The target is FabZ, a 3-hydroxyacyl-[acyl-carrier-protein] dehydratase from Pseudomonadota.

Target sequence: MLIDVNQIKEVLPHRYPFLLIDRIISITENKKLVAIKNVTVNEPCFQGHFPGYPVMPGVLMIESMAQACALLGFEILKSRNEEKGASYLLTGVDGARFRRQVVPGDQLHLEVEYTKDRRGIWKFDCRATVDGELAVKAEITCAETDIEL

Starting minibinder sequence: GKSDSEEILEMLEAYSDAMLKGELEKGIKILKLIYEKFPEKHVLFYLSKDGYLFVWSPDPELHRKLEKEAEKIYEKYKKENQ

All structures and binding effects here are computed predictions that only experiments could confirm.

Let's talk about the first step, Y35L/W56M. It was predicted to hurt binding. The changes replaced aromatic side chains in the binder's second helix and second strand, but neither this variant nor the starting design could be placed reliably on FabZ, so contacts could not explain the result. The starting design remained the current lead.

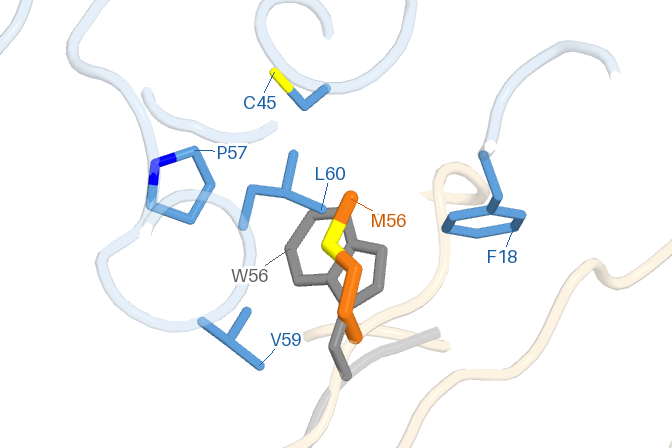
W56M near target residues F18, C45, P57, V59 and L60, with the old side chain in gray, the new one in orange and the target's residues in blue. Dashes in these pictures mark polar contacts in a single prediction; some don't hold up in repeat predictions, and the text doesn't count them.

Taken as a whole, K32A/E36K/L47I was predicted to bind more tightly than the current lead. The binder now had a defined position: A32 and K36, in its second helix, rested against target I147, while I47, in its first strand, formed a backbone hydrogen bond with target V93. This step could not separate the three changes, and all were carried forward.

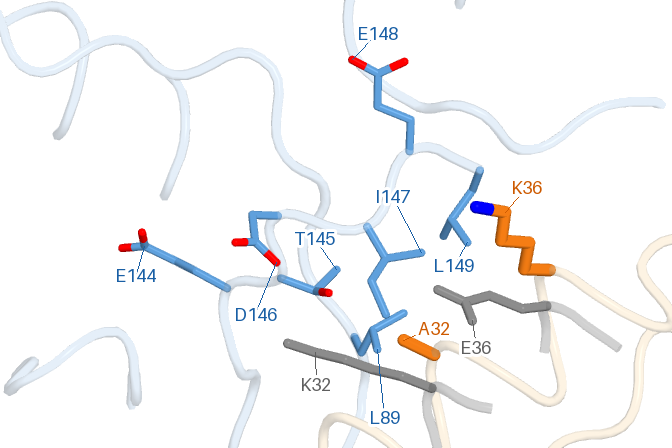
K32A and E36K beside target L89 and the stretch from E144 to L149.

The I47V variant was expected to bind on par with the current lead and was not kept. Valine preserved the hydrogen bond to target V93. That bond joined backbone to backbone, which may be why trimming the side chain mattered little.

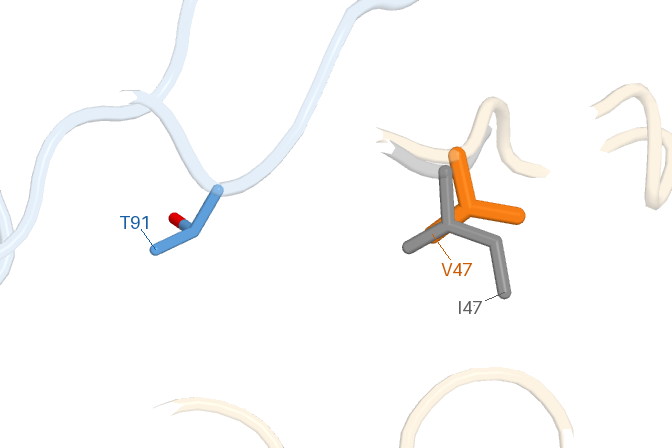
I47V next to target T91.

Next came I47L, which restored the original leucine and left predicted binding about the same. The bond to target V93 gave way to glancing contact with T91, G92 and V93. I47 stayed, but the result suggested that the earlier gain owed more to K32A, E36K or both.

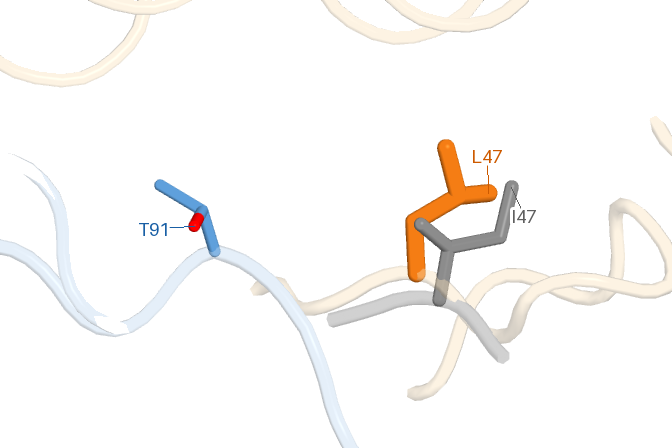
I47L next to target T91.

Taken alone, Y46F was predicted to bind more tightly, and it joined the current lead. In the first strand, phenylalanine kept tyrosine's contacts with target V59, I62, L90 and V93 and added T91. Binder I47 also gained a backbone hydrogen bond to target T91, and binder F54 reached target V93. This greasy patch probably suited a ring with no hydroxyl to bury.

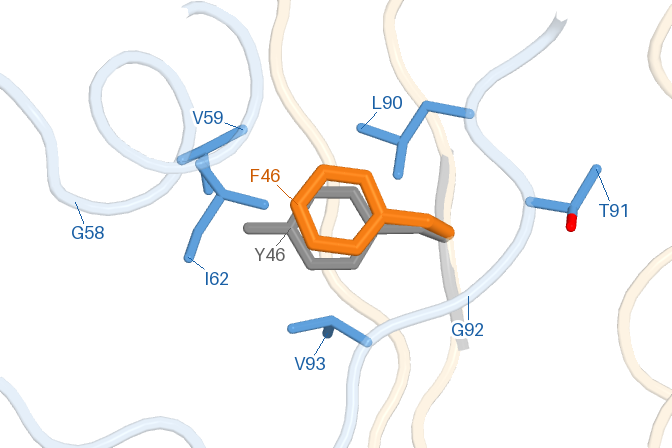
Y46F among target V59, I62, L90, T91 and V93.

The I28L/F45Y/S48A variant was expected to show weaker binding and was dropped. In the second helix, L28 added target L89 and T91 to the existing A143 contact. In the first strand, Y45 lost a faint contact with target L90, and A48 grazed V93 but no longer D94. Binder L24 gained target I121, but binder Y15 and L31 lost their hold on target T91, as did binder L33 on target I147. Leucine may have shifted the helix, though its effect was not isolated.

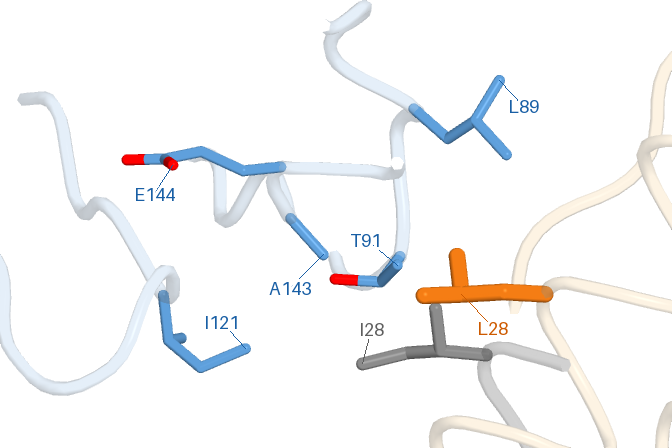
I28L near target L89, T91, I121 and A143.

Now consider I28V/E69K. It helped predicted binding, and both changes were kept. The smaller V28 sat against target A143 just as isoleucine had, while position 69, in the third helix, had no lasting contact with FabZ before or after. The contacts did not reveal which change helped, or why.

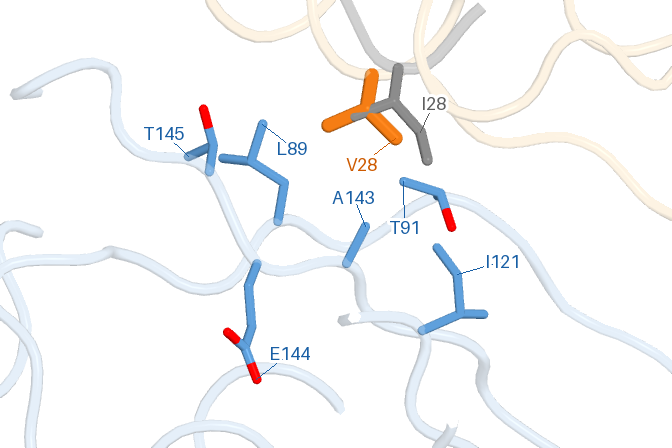
I28V near target L89, T91, I121 and A143.

On its own, Y35D was predicted to bind less tightly than the current lead. The second-helix tyrosine had leaned on target L89, whereas aspartate met L149. Binder L44 gained target F18, but binder L33, K36 and P58 lost their links to target I147, E148 and F18, respectively. A short, charged side chain was probably a poor substitute for a ring against leucine, and Y35 stayed.

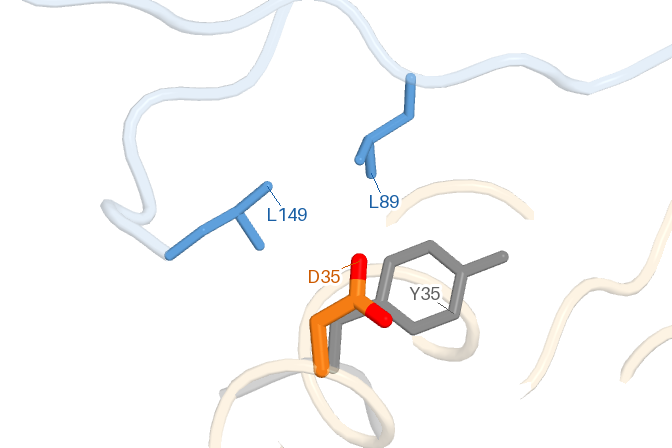
Y35D with target L89 and L149.

The Y15H/F45W variant was expected to bind more weakly and was set aside. In the first helix, histidine lost tyrosine's hydrogen bond to the backbone of target T91, while W45 gave up a light touch on target L90. Binder I47 lost its backbone bonds, binder F46 left target V59, and binder D50 came close to the like-charged target D94. Either change could have disturbed the strand pairing.

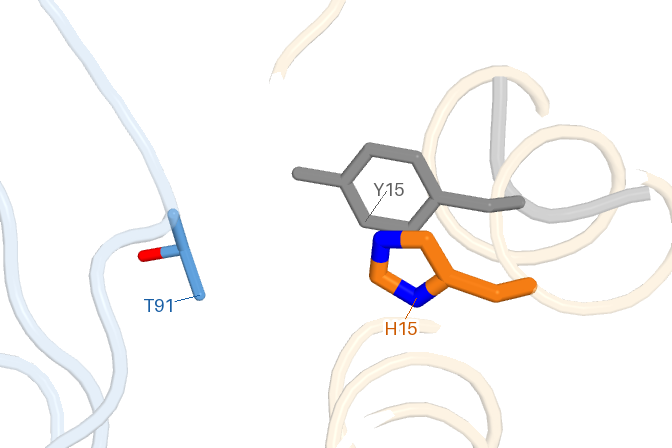
Y15H beside target T91.

Let's turn to H42Y. It hurt binding in the model, so histidine stayed. Both side chains lay against target P17 and F18 from a binder loop, and elsewhere binder K29 replaced K36 against target I147. Such similar contacts offered no clear reason for the loss.

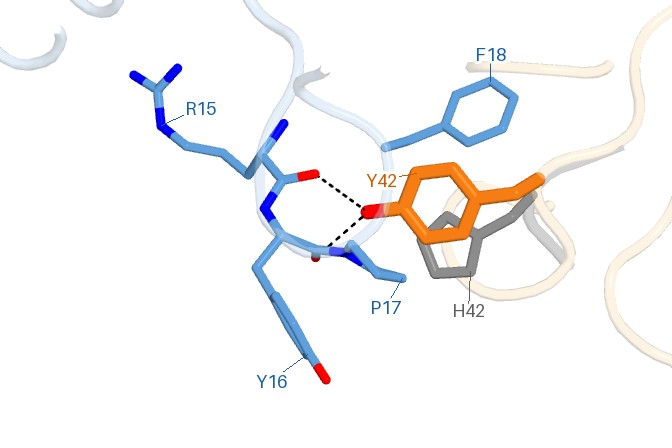
H42Y alongside target R15, Y16, P17 and F18.

By itself, Y15F was predicted to bind more tightly, and it became the current lead. Removing the hydroxyl gave up the hydrogen bond to the backbone of target T91, leaving the ring just brushing that residue. Perhaps the bond had not repaid the cost of taking the hydroxyl out of water.

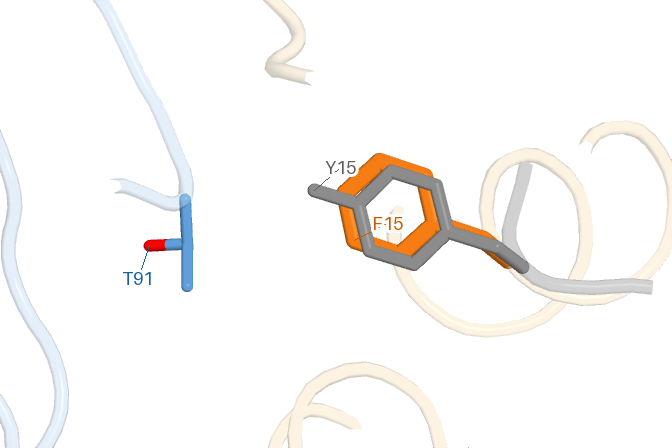
Y15F beside target T91.

The A32V/I47L variant was expected to show far weaker binding and was not kept. V32 still met target I147, and L47 retained the backbone bonds. Along the second helix, however, V28, L31 and L33 lost target A143, T91 and I147, respectively, while binder L24 and Y35 picked up target I121 and L149. Since I47L had been neutral in an earlier lead, the likelier cause was the branched valine nudging the helix out of place.

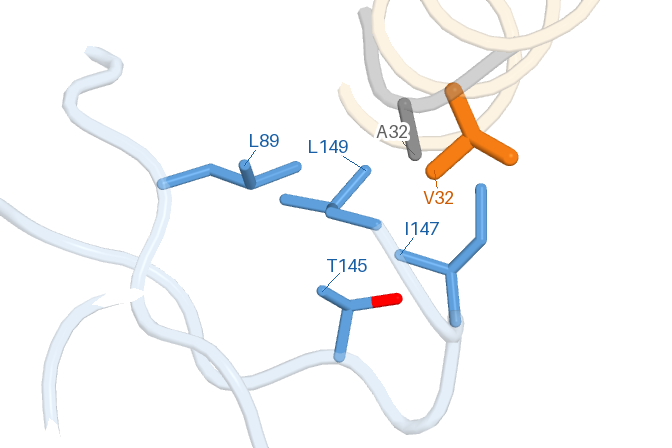
A32V near target L89, T145, I147 and L149.

Then came M19I/V28F, which hurt predicted binding badly and was discarded. In the first helix, I19 lost methionine's slight contact with target T91. F28 reached beyond target A143 to T91 and I121, and binder W56 gained target H49. Despite those additions, the ring may have been too bulky for its space, although M19I could also have contributed.

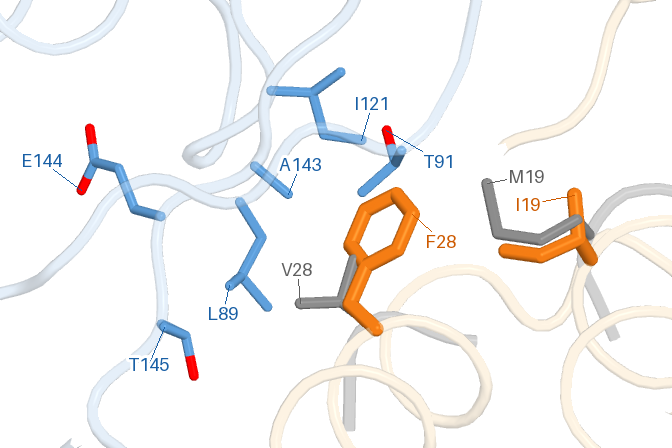
V28F and M19I with target L89, T91, I121 and A143.

Taken together, L44Q/I47P was predicted to bind far less tightly, and the current lead stood. In the first strand, L44 had touched target V59 and E63, and I47 had bonded to the backbone of target T91 and V93. Afterward, the binder had no reliable placement at all. Proline lacks an amide hydrogen and fits strands poorly, making it a plausible cause, though the polar glutamine may have added to the damage.

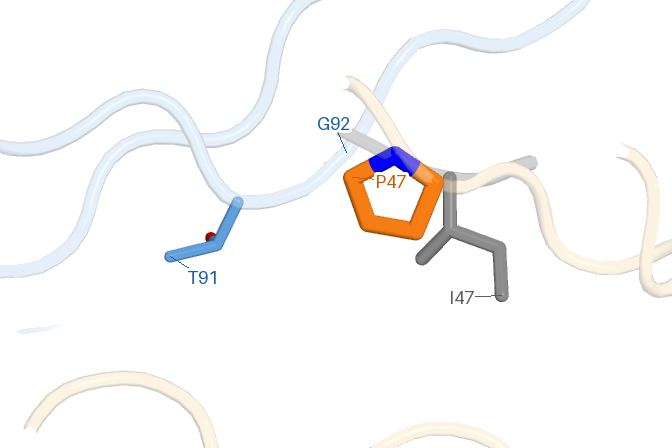
I47P next to target T91 and G92.

The I34L/P58L variant was expected to show stronger binding, and both changes were carried forward. Where the loop proline had made no consistent contact, L58 settled against target F18 and P44. Position 34, in the second helix, engaged FabZ in neither form. Binder L24 and W56 gained target I121 and H49, while binder L33 lost target I147. The new hydrophobic contact made P58L an appealing explanation, but it was not tested alone.

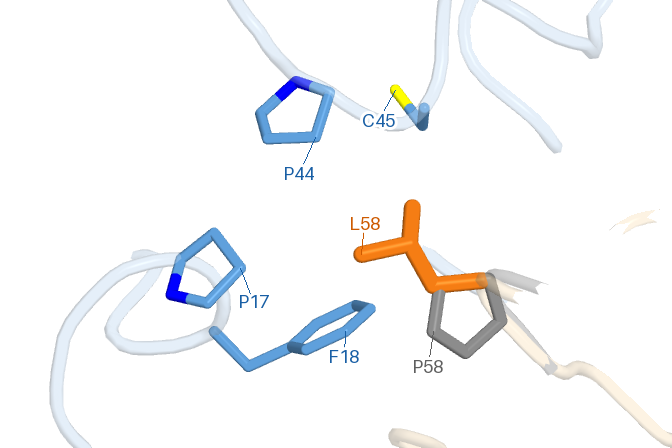
P58L near target P17, F18, P44 and C45.

Let's look at M19T/F46I. It was predicted to hurt binding and was dropped. T19 lost the marginal contact with target T91. I46 touched target L90, G92 and V93 but no longer V59, I62 or T91, and binder F54 and L58 lost target V59 and F18. Isoleucine probably could not span the patch as the ring had, though the threonine may have mattered too.

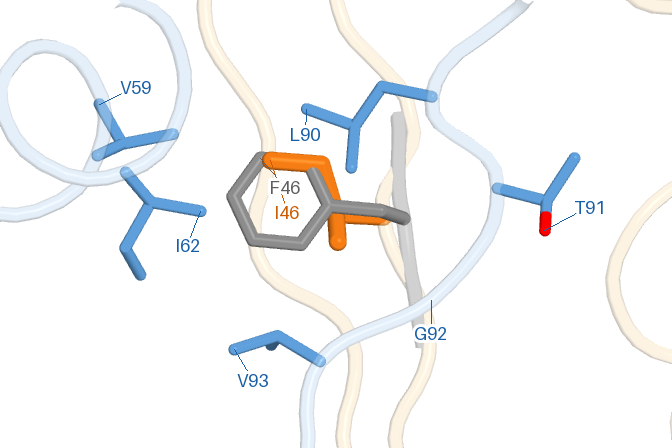
F46I among target V59, I62 and L90 through V93.

As a pair, F15H/L44F was predicted to bind far less tightly than the current lead and was not adopted. H15 lost the faint contact with target T91. Position 44, previously against only target E63, now also met F18, V59 and L60. The larger ring may have crowded a surface used by other binder residues, or the more polar histidine may have suited position 15 poorly.

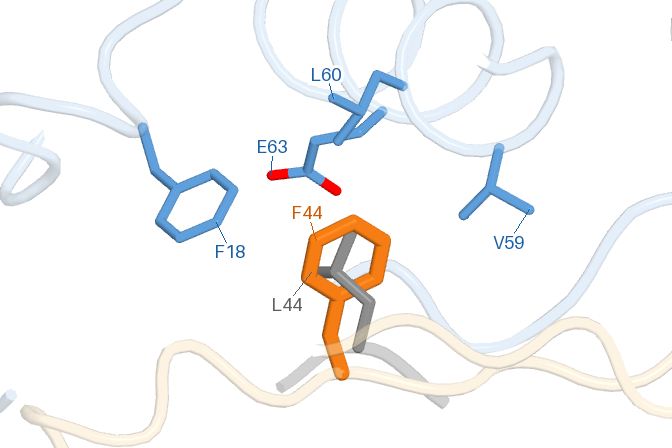
L44F with target F18, V59, L60 and E63.

The A32G variant was expected to bind about as well as the current lead, so alanine stayed. Its firm contact with target I147 became light contact with L89, I147 and L149. Being small seemed to matter more here than the packing of a methyl group.

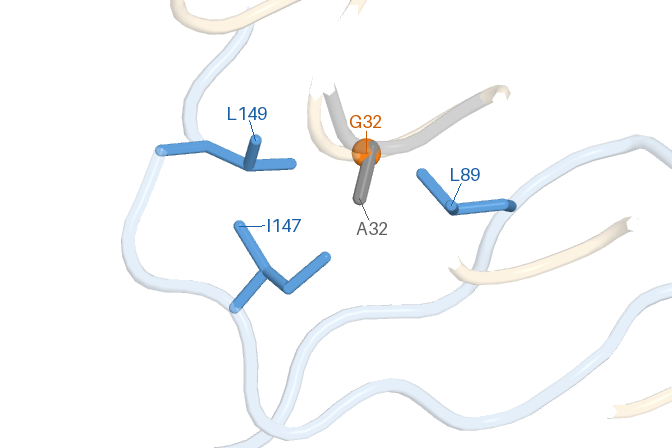
A32G near target L89, I147 and L149.

Now take F15N/K49L. It sharply weakened predicted binding and was not kept. In the loop after the first strand, L49 preserved both lysine's packing and its backbone hydrogen bond to target D94, while N15 lost the slight touch on target T91. These contacts hardly explained so large a drop. Losing the ring at 15 may have loosened the binder's own packing, and losing a positive charge beside the acidic D94 may also have been costly.

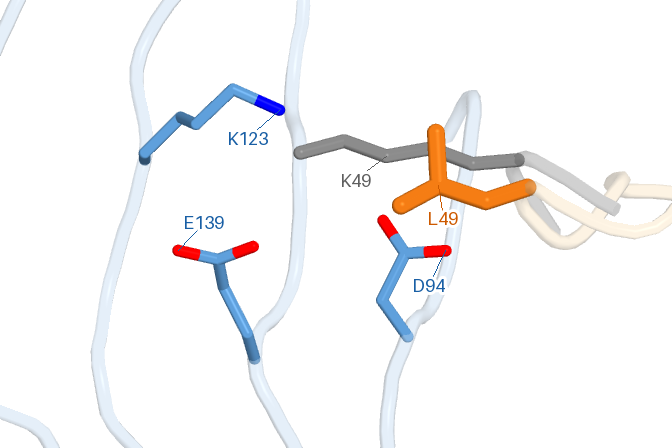
K49L near target D94, K123 and E139.

The best design overall came from the I34L/P58L step and carried Y15F/I28V/K32A/I34L/E36K/Y46F/L47I/P58L/E69K. It was predicted to bind far better than the starting design, with a confidently modelled interface.

Final sequence: GKSDSEEILEMLEAFSDAMLKGELEKGVKILALLYKKFPEKHVLFFISKDGYLFVWSLDPELHRKLEKKAEKIYEKYKKENQ

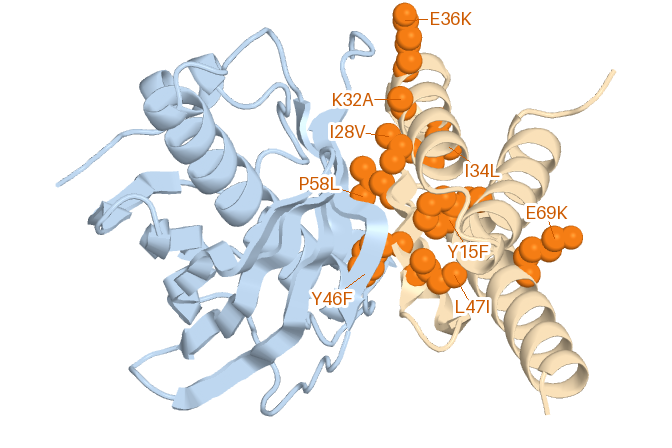
The final complex, with FabZ in pale blue, the binder in pale orange and the side chains that differ from the start as orange spheres.

So what did FabZ want from a binder? The predictions favored a paired strand surrounded by hydrophobic packing. Binder I47 bonded to the backbone of target T91 and V93, with valine or leucine about as good when tried alone, and binder K49 held target D94. At binder position 46, phenylalanine was the preferred cover for target V59, I62, L90 and V93, supported by binder F54. Binder H42, W56 and L58 gathered around target F18, with W56 also spanning target C45, H49, P57, V59 and L60, while binder L44 met target E63.

On the second helix, the predictions favored compact residues facing FabZ: valine at 28 against target A143, and alanine or glycine at 32 by target I147. Binder L24, K29, L31 and Y35 extended that face over target I121, I147, T91 and L89. In the first helix, phenylalanine did best at 15.

The single changes to avoid, by these predictions, were aspartate at 35, tyrosine at 42 and a return to tyrosine at 15 or 46. With less certainty, since they came in combinations, the predictions also disfavored proline at 47, larger residues at 28 or 32, histidine or asparagine at 15, glutamine or phenylalanine at 44, and isoleucine at 46.